Scientist: What surface does the binder cover on this DUF5615 domain-containing protein from Hyphomicrobiales?

The target sequence is MNLDFLIDECLHRRLVDLAAARGHLAEHVVRLGLAGTPDGLIAGAAVGRGAVLVTNNRRDFRRIYARLPRHPGLAVIVPNGPLALQARLFEGLMIHLEDHAPADCLVEIDAAGAVTLEPWSAARSD

The starting minibinder, 75 residues long, is MREGETEEERKERLKREEPKILAQYFEVVVEDIIEDERKKVGDLGEESLKKIMRLIGMAAVLLGLRRRRFLRKLQ

Computed backbone of the complex, before any changes:
């Protein structure tokens, strides 16, 4: 399936290239002029674009996404790390999401590459 | 598309539902914008309120941009 990603400023801009290499659309928040803006505005951009937001910041975005009636998905790369680690984990994340729809879900990938996908509000989906 | 729904019925349903859904998104985003500024400055003075108003304007644009794309994915 073709996915759309919005990549948060805490993650490397080159992850856009990895998404493109798999046939997905992606954009980085810096390229949209959204660096340093409130997390709610970044979430609004992801929703407006129909994009899965990819971030390292679970706590702040989890709080916002819990209040959204529906959303394209929140994906968290749990560990901090250099580009090489981010790239490996983002690749594993994309592979999983190609077979498991991320809409209305919290998706996490840990340092070992294990992916969890947890629906927030399955009953709110039409 | 819902079962048994004609193209015209779908268009009317989406027109009816879209403003309510967008209003919910907008409310969440605006509340976060205000709270984020309050956390940074404590008390909301005139400069903070001008900043909040500008960010709210950006939110309106961003939530409107390609909003139909996401709503179509939910169908």
């Amino acid at each position: 399936m073709n996915l759309d990603f919005l990549i948060d400023e805490c993650l490397h801009r080159r992850l856009v290239d990895l998404a493109a290499a798999r046939g997905h659309l992606a954009e980085h928040v810096v390229r949209l002029g959204l660096a340093g803006t409130p997390d709610g505005l970044i979430a609004g951009a992801a929703v407006g674009r129909g994009a899965v937001l990819v971030t390292n910041n679970r706590r702040d975005f989890r709080r916002i996404y819990a209040r959204l009636p529906r959303h394209p998905g929140l994906a968290v790369i749990v560990p901090n790390g250099p580009l090489a680690l981010q790239a490996r984990l983002f690749e594993g994340l994309m592979i999983h999401l190609e077979d498991h729809a991320p809409a209305d879900c919290l998706v996490e990938i840990d340092a070992a590459g294990a992916v969890t996908l947890e629906p927030w509000s399955a009953a709110r989906s039409d | 598309m819902r079962e048994g729904e004609t193209e015209e019925e779908r268009k009317e349903r989406l027109k009816r539902e879209e403003p309510k859904i967008l209003a919910q998104y907008f409310e969440v985003v605006v509340e976060d914008i205000i709270e984020d500024e309050r956390k940074k400055v404590g008390d909301l003075g005139e400069e903070s309120l001008k900043k909040i108003m500008r960010l709210i304007g950006m939110a309106a644009v961003l939530l409107g941009l390609r909003r139909r794309r996401f709503l179509r994915k939910l169908q």

Colleague: Its two helices lie across a glycine-rich target helix, neighbouring loops and the end of another helix, with arginines around the edge. The structures and outcomes here all come from a prediction model, so real binding may differ.

Scientist: What happens with leucine in place of Asp32, in the binder's first helix?

Colleague: It is predicted to impair binding severely. Asp32 hydrogen-bonds to the backbone of target Gly40 and rests against Ile64. Leucine's side chain cannot make that bond, which may explain why the variant has no reliable placement.

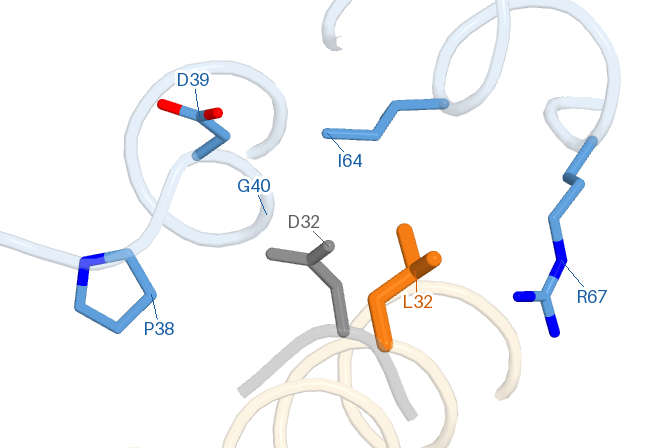
Leucine (orange) in place of Asp32 (gray), near target Gly40, Ile64 and Arg67 (blue). Each close-up shows one of several predicted models, with close polar atoms joined by dashes; some don't hold up in repeat predictions, and the text doesn't count them.

Scientist: And tyrosine in place of Leu55 with phenylalanine in place of Leu62, in the second helix?

Colleague: That is a predicted gain, and the variant becomes the parent sequence. Tyr55 extends leucine's contact with target Pro38 to Thr37 and Leu41, while Phe62 keeps Leu34, Leu41 and Ala45. The rings probably cover this nonpolar patch more fully, though neither earns credit alone. Binder Lys73 loses its hydrogen bond to target Gly50.

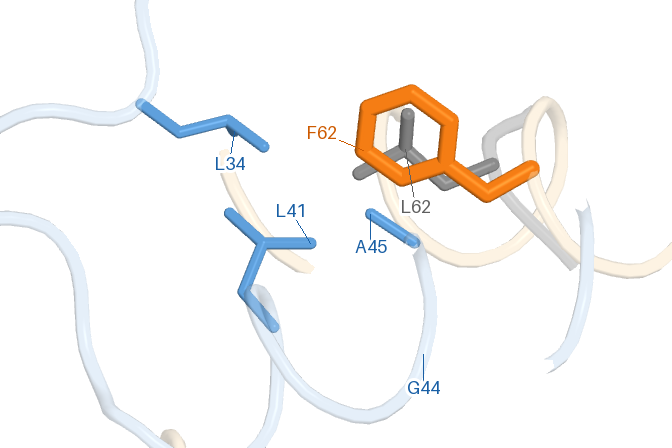
Phenylalanine in place of Leu62, beside target Leu34, Leu41 and Ala45.

Scientist: What about glutamate in place of Gln24 and serine in place of Asp36?

Colleague: The pair is predicted to be tolerated, without benefit, so the parent sequence stays. Position 24 still touches target Pro69, and position 36 target Pro38. Neither contact seems to need a particular charge.

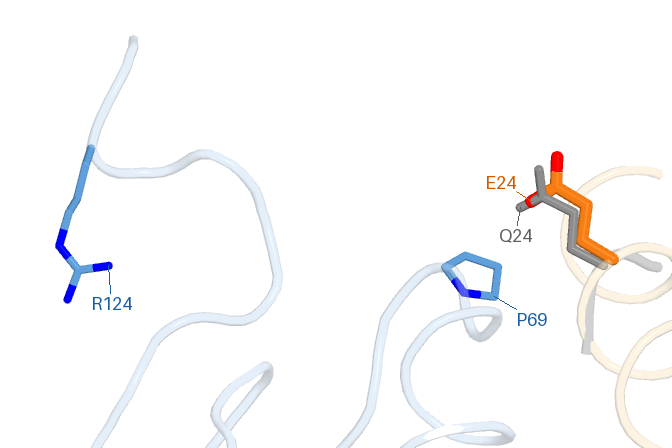
Glutamate in place of Gln24, with target Pro69 and Arg124.

Scientist: Alanine in place of Val28, together with glutamine in place of Ala59?

Colleague: A large predicted loss, with no dependable bound structure. In the parent sequence, Val28 sits against target Arg67 and Leu68, and Ala59 grazes target Leu41. Shrinking one could leave a gap, and enlarging the other could crowd the interface.

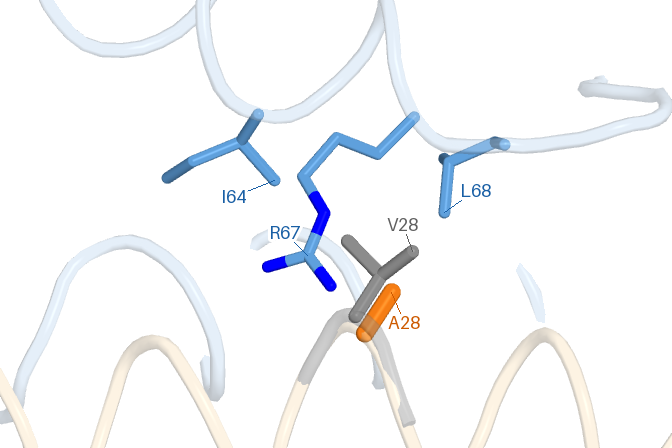
Alanine in place of Val28, near target Ile64, Arg67 and Leu68.

Scientist: How does asparagine in place of Arg2 fare?

Colleague: It is predicted to be harmless but no help. Neither side chain, in this loop at the binder's start, keeps contact with the target.

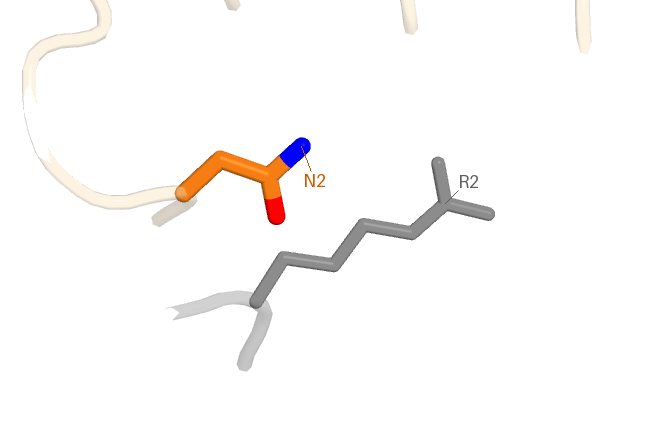
Asparagine in place of Arg2, with the old binder overlaid on the new pose and no target residue close enough to draw.

Scientist: Glutamate in place of Tyr25, plus aspartate in place of Tyr55?

Colleague: Predicted binding hardly moves, so both are left behind. Glu25 gives up target Val47 and a hydrogen bond to Arg70's backbone, but forms a salt bridge with Arg70, as does binder Glu18. Asp55 retains only target Leu41. The new charge pairs may offset the lost aromatic coverage.

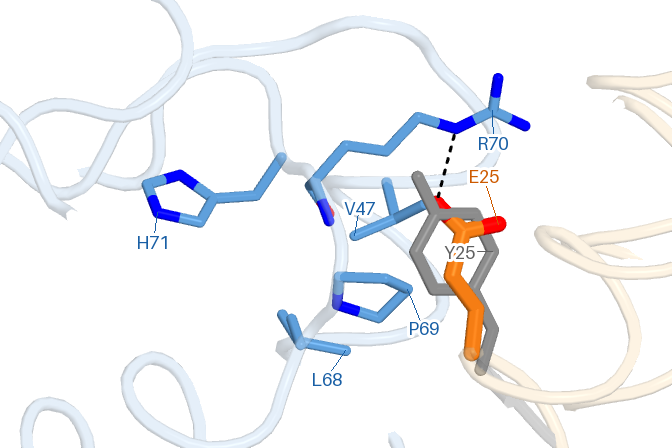
Glutamate in place of Tyr25, near target Val47, Leu68, Pro69 and Arg70.

Scientist: What of tyrosine in place of Phe62 and phenylalanine in place of Leu63?

Colleague: Together they are predicted to diminish binding. Tyr62 loses target Leu41. Phe63 keeps target Gly44 and Val47, but binder Phe70 slips off target Gly50 and Arg70. Either a hydroxyl in a nonpolar patch or extra bulk against the target helix could be responsible.

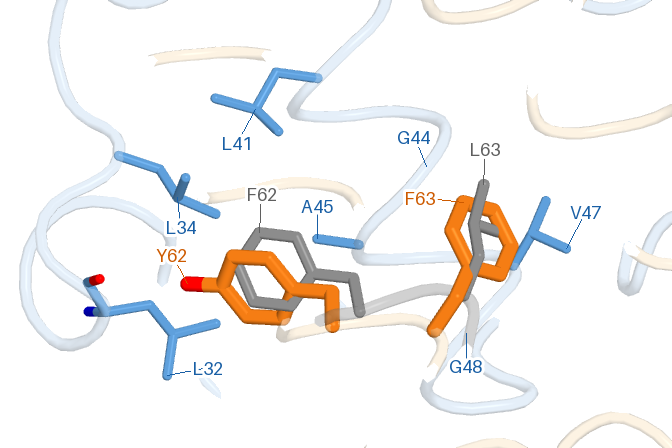
Tyrosine in place of Phe62 and phenylalanine in place of Leu63, near target Leu34, Leu41, Gly44 and Val47.

Scientist: Alanine in place of Arg13, with tryptophan in place of Tyr55?

Colleague: The predicted effect is negligible, and the parent sequence stands. Position 13 stays clear of the target. Trp55 covers target Thr37, Pro38 and Leu41 just as tyrosine does, so the bigger ring seems to add nothing.

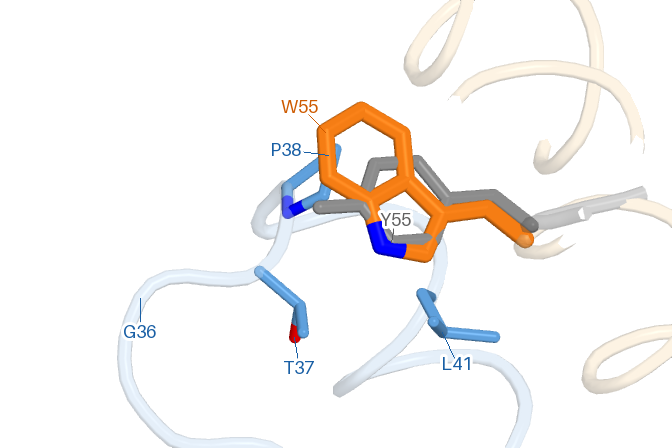
Tryptophan in place of Tyr55, beside target Thr37, Pro38 and Leu41.

Scientist: Glutamate in place of Val29 and tryptophan in place of Leu74?

Colleague: This variant is predicted to be highly damaging, and its position on the target becomes uncertain. Val29 lies against target Gly40, where a charge might be buried without a partner. Leu74 meets target Arg70 and Ala103, where tryptophan might not fit. The blame cannot be divided.

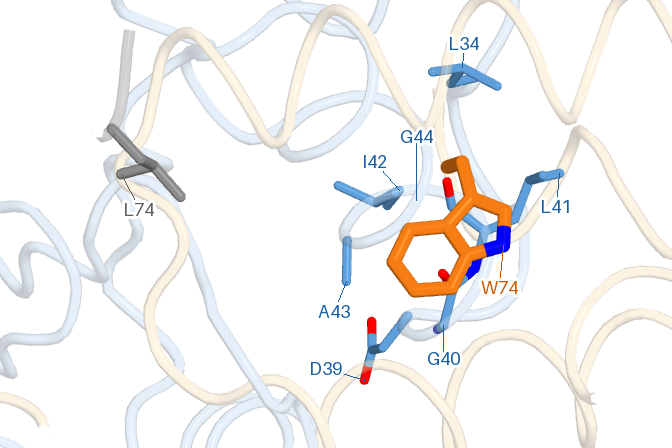
Tryptophan in place of Leu74, with the variant overlaid on the earlier design's pose and target Leu34 and Asp39 through Gly44 drawn.

Scientist: Threonine in place of Tyr25, along with glutamine in place of Leu65?

Colleague: These are predicted to improve binding, and both enter the parent sequence. Thr25 only brushes target Val47, Leu68 and Pro69, dropping tyrosine's hydrogen bond, while binder Ile21 reaches target Arg70. Gln65 skims target Gly48, where leucine had no lasting contact. Such sparse contacts do not readily explain the gain.

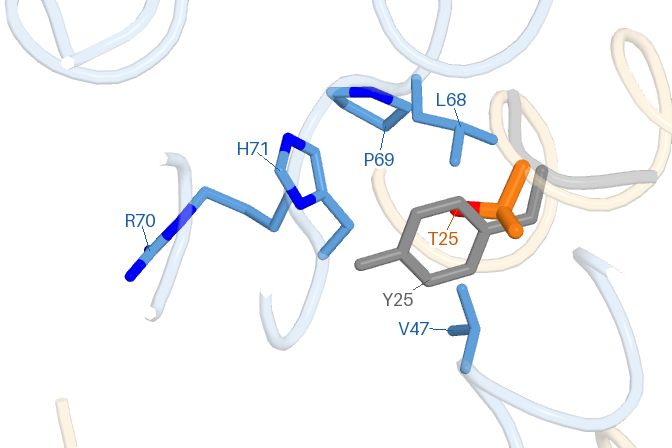
Threonine in place of Tyr25, near target Val47, Leu68, Pro69 and Arg70.

Scientist: What does glutamate in place of Gln24 do alone?

Colleague: It leaves predicted binding about level and is not kept. Both side chains, similar in shape, lean on target Pro69, which binder Ile21 also touches in this variant.

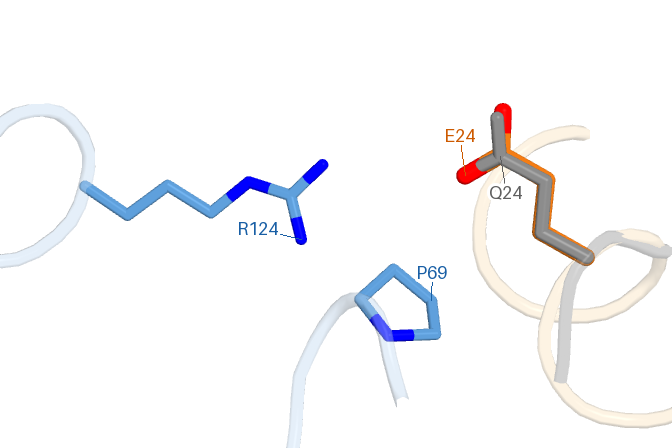
Glutamate in place of Gln24, near target Pro69 and Arg124.

Scientist: Arginine in place of Lys20 and threonine in place of Ile21?

Colleague: Both together are predicted to be tolerated, but bring no advance. Position 20 remains off the target. Thr21 keeps isoleucine's contact with target Arg70 and adds Pro69, suggesting this edge accepts a small polar residue.

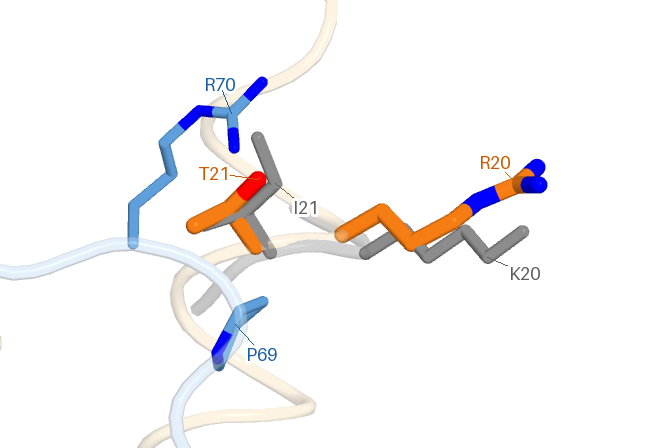
Threonine in place of Ile21 and arginine in place of Lys20, with target Pro69 and Arg70.

Scientist: Suppose glutamate in place of Gln24 comes with methionine in place of Gln65?

Colleague: There is no real predicted change, so the parent sequence holds. Glu24 stays on target Pro69, Met65 loses the faint contact with target Gly48, and binder Phe62 leaves target Leu41. Glutamine at 65 thus looks replaceable.

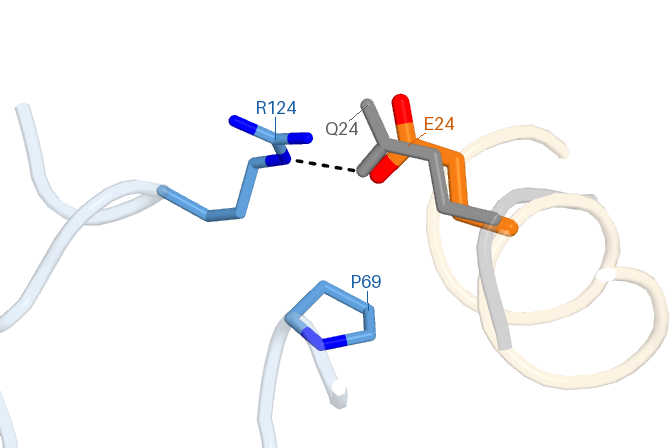
Glutamate in place of Gln24, shown with target Pro69 and Arg124.

Scientist: How about glutamate in place of Arg66?

Colleague: The edit is predicted to be neutral and is set aside. Arginine only grazes target Gly48, whereas Glu66 contacts Val47, hydrogen-bonds backbone to backbone with Gly48 and forms a salt bridge with target Arg70. These additions bring no evident benefit, perhaps because charged groups pay to shed water.

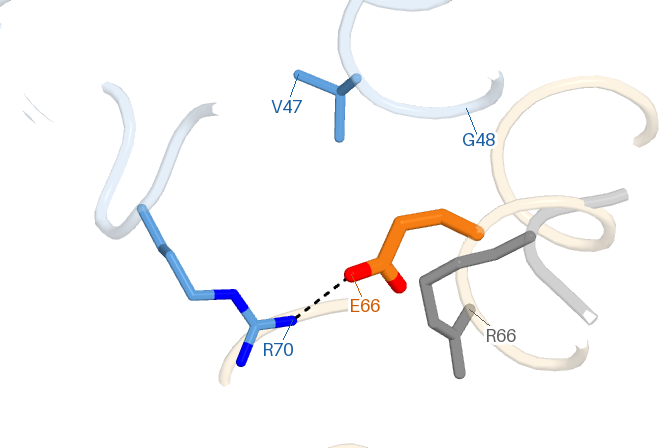
Glutamate in place of Arg66, beside target Val47, Gly48 and Arg70.

Scientist: And alanine in place of Arg66?

Colleague: That is predicted to boost binding, and it joins the parent sequence. Ala66 settles against target Val47, and binder Phe70 regains target Gly50. Since glutamate gives no gain here, a small uncharged side chain may suit this nonpolar spot better than either charge.

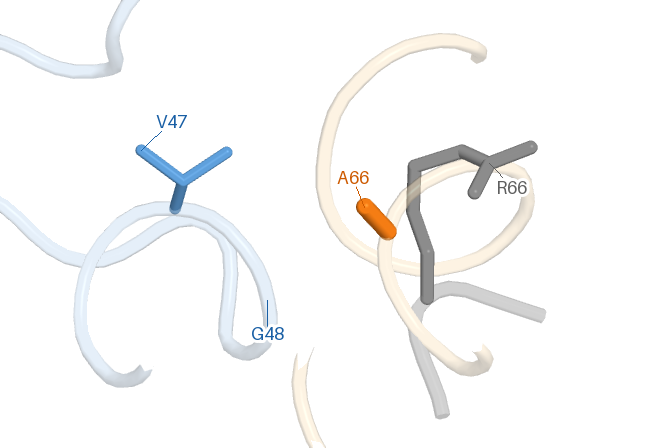
Alanine in place of Arg66, beside target Val47 and Gly48.

Scientist: Methionine in place of Gln65, with threonine in place of Phe70?

Colleague: The combination is predicted to be harmless, though no better, and is not adopted. Thr70 gives up the ring's whole patch of target Val47, Gly50, Arg70, His71 and Pro72. Possibly in compensation, Met65 rests on target Gly48, and binder Arg69 hydrogen-bonds to that glycine's backbone while escaping the like charge of target Arg49.

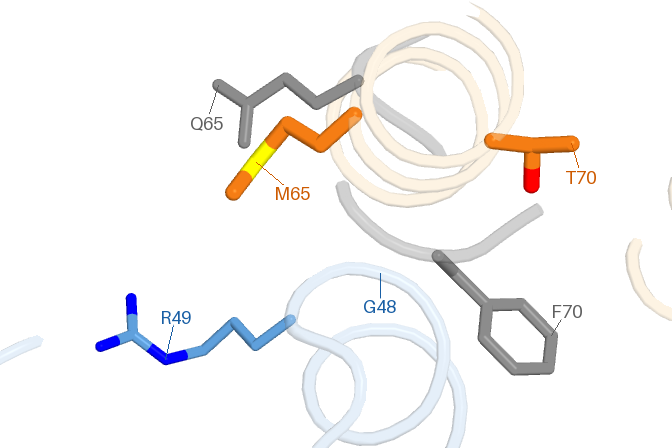
Threonine in place of Phe70 and methionine in place of Gln65, near target Gly48 and Arg49, with the old binder overlaid on the new pose.

Scientist: Serine in place of Asp36, by itself?

Colleague: Predicted binding is essentially unchanged, as is the parent sequence. Serine touches target Pro38 as aspartate does, so the charge appears unnecessary.

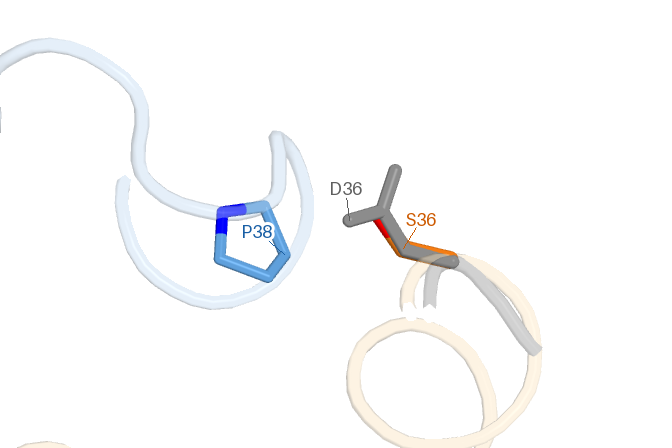
Serine in place of Asp36, next to target Pro38.

Scientist: Isoleucine in place of Val29 and glutamine in place of Arg69?

Colleague: The result is a predicted loss. Gln69 keeps contact with target Arg49 without the repulsion, and Ile29 reaches beyond target Gly40 to Gly44. However, binder Leu63 loses target Gly44 and Val47, and binder Ile33 loses target Leu41. Isoleucine may wedge the helices away, but neither edit is tested alone.

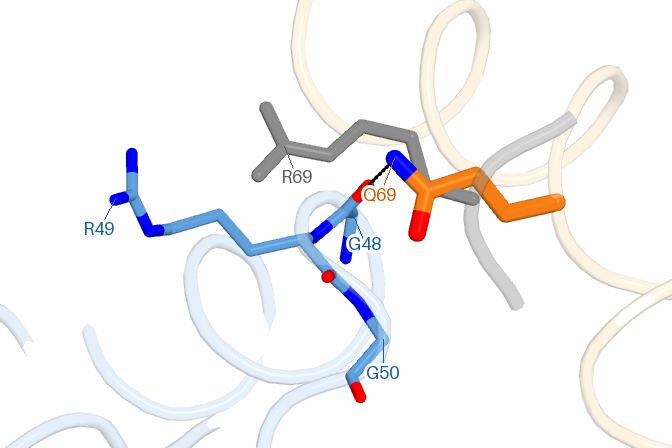
Glutamine in place of Arg69, near target Gly48, Arg49 and Gly50.

Scientist: What about phenylalanine in place of Leu63 on its own?

Colleague: It is predicted to be very harmful. Phe63 keeps target Gly44 but loses Val47. Binder Ala66 also leaves Val47, and binder Phe70 leaves target Gly50 and Pro72. As in the earlier variant with this ring, its bulk seems to disturb the seating of the second helix.

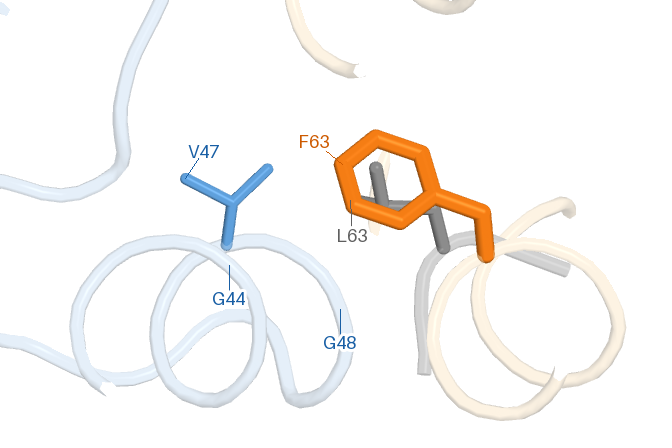
Phenylalanine in place of Leu63, against target Gly44, Val47 and Gly48.

Scientist: Which design comes out best overall?

Colleague: The one carrying Thr25, Tyr55, Phe62, Gln65 and Ala66, a large predicted gain over the start, with a confidently modelled interface.

Its sequence is MREGETEEERKERLKREEPKILAQTFEVVVEDIIEDERKKVGDLGEESLKKIMRYIGMAAVFLGQARRRFLRKLQ

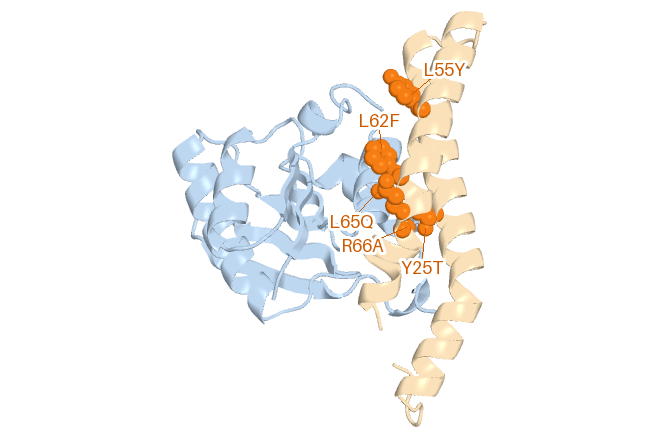
The final complex, with the target pale blue, the binder pale orange and side chains that differ from the start as orange spheres.

Scientist: So what does this target want from a binder?

Colleague: The predictions favor a close, mostly nonpolar fit along its glycine-rich helix. That means phenylalanine at binder position 62 over target Leu34, Leu41 and Ala45, leucine at 63 against Gly44 and Val47, and alanine at 66 beside Val47. Tyrosine or tryptophan at 55 suits the patch around target Pro38. On the binder's first helix, they favor Asp32, which bonds to the backbone of target Gly40 and, in the final design, pairs with Arg63. Valines at 28 and 29 look worth keeping, though that evidence comes from paired edits.

Binder positions 21, 24, 25, 36, 65 and even 70 appear more forgiving, and extra salt bridges to target Arg70 bring no clear predicted gain. The predictions argue most directly against leucine at 32 and phenylalanine at 63, and more tentatively against added bulk or charge at 29, where the binder lies close to the target's backbone.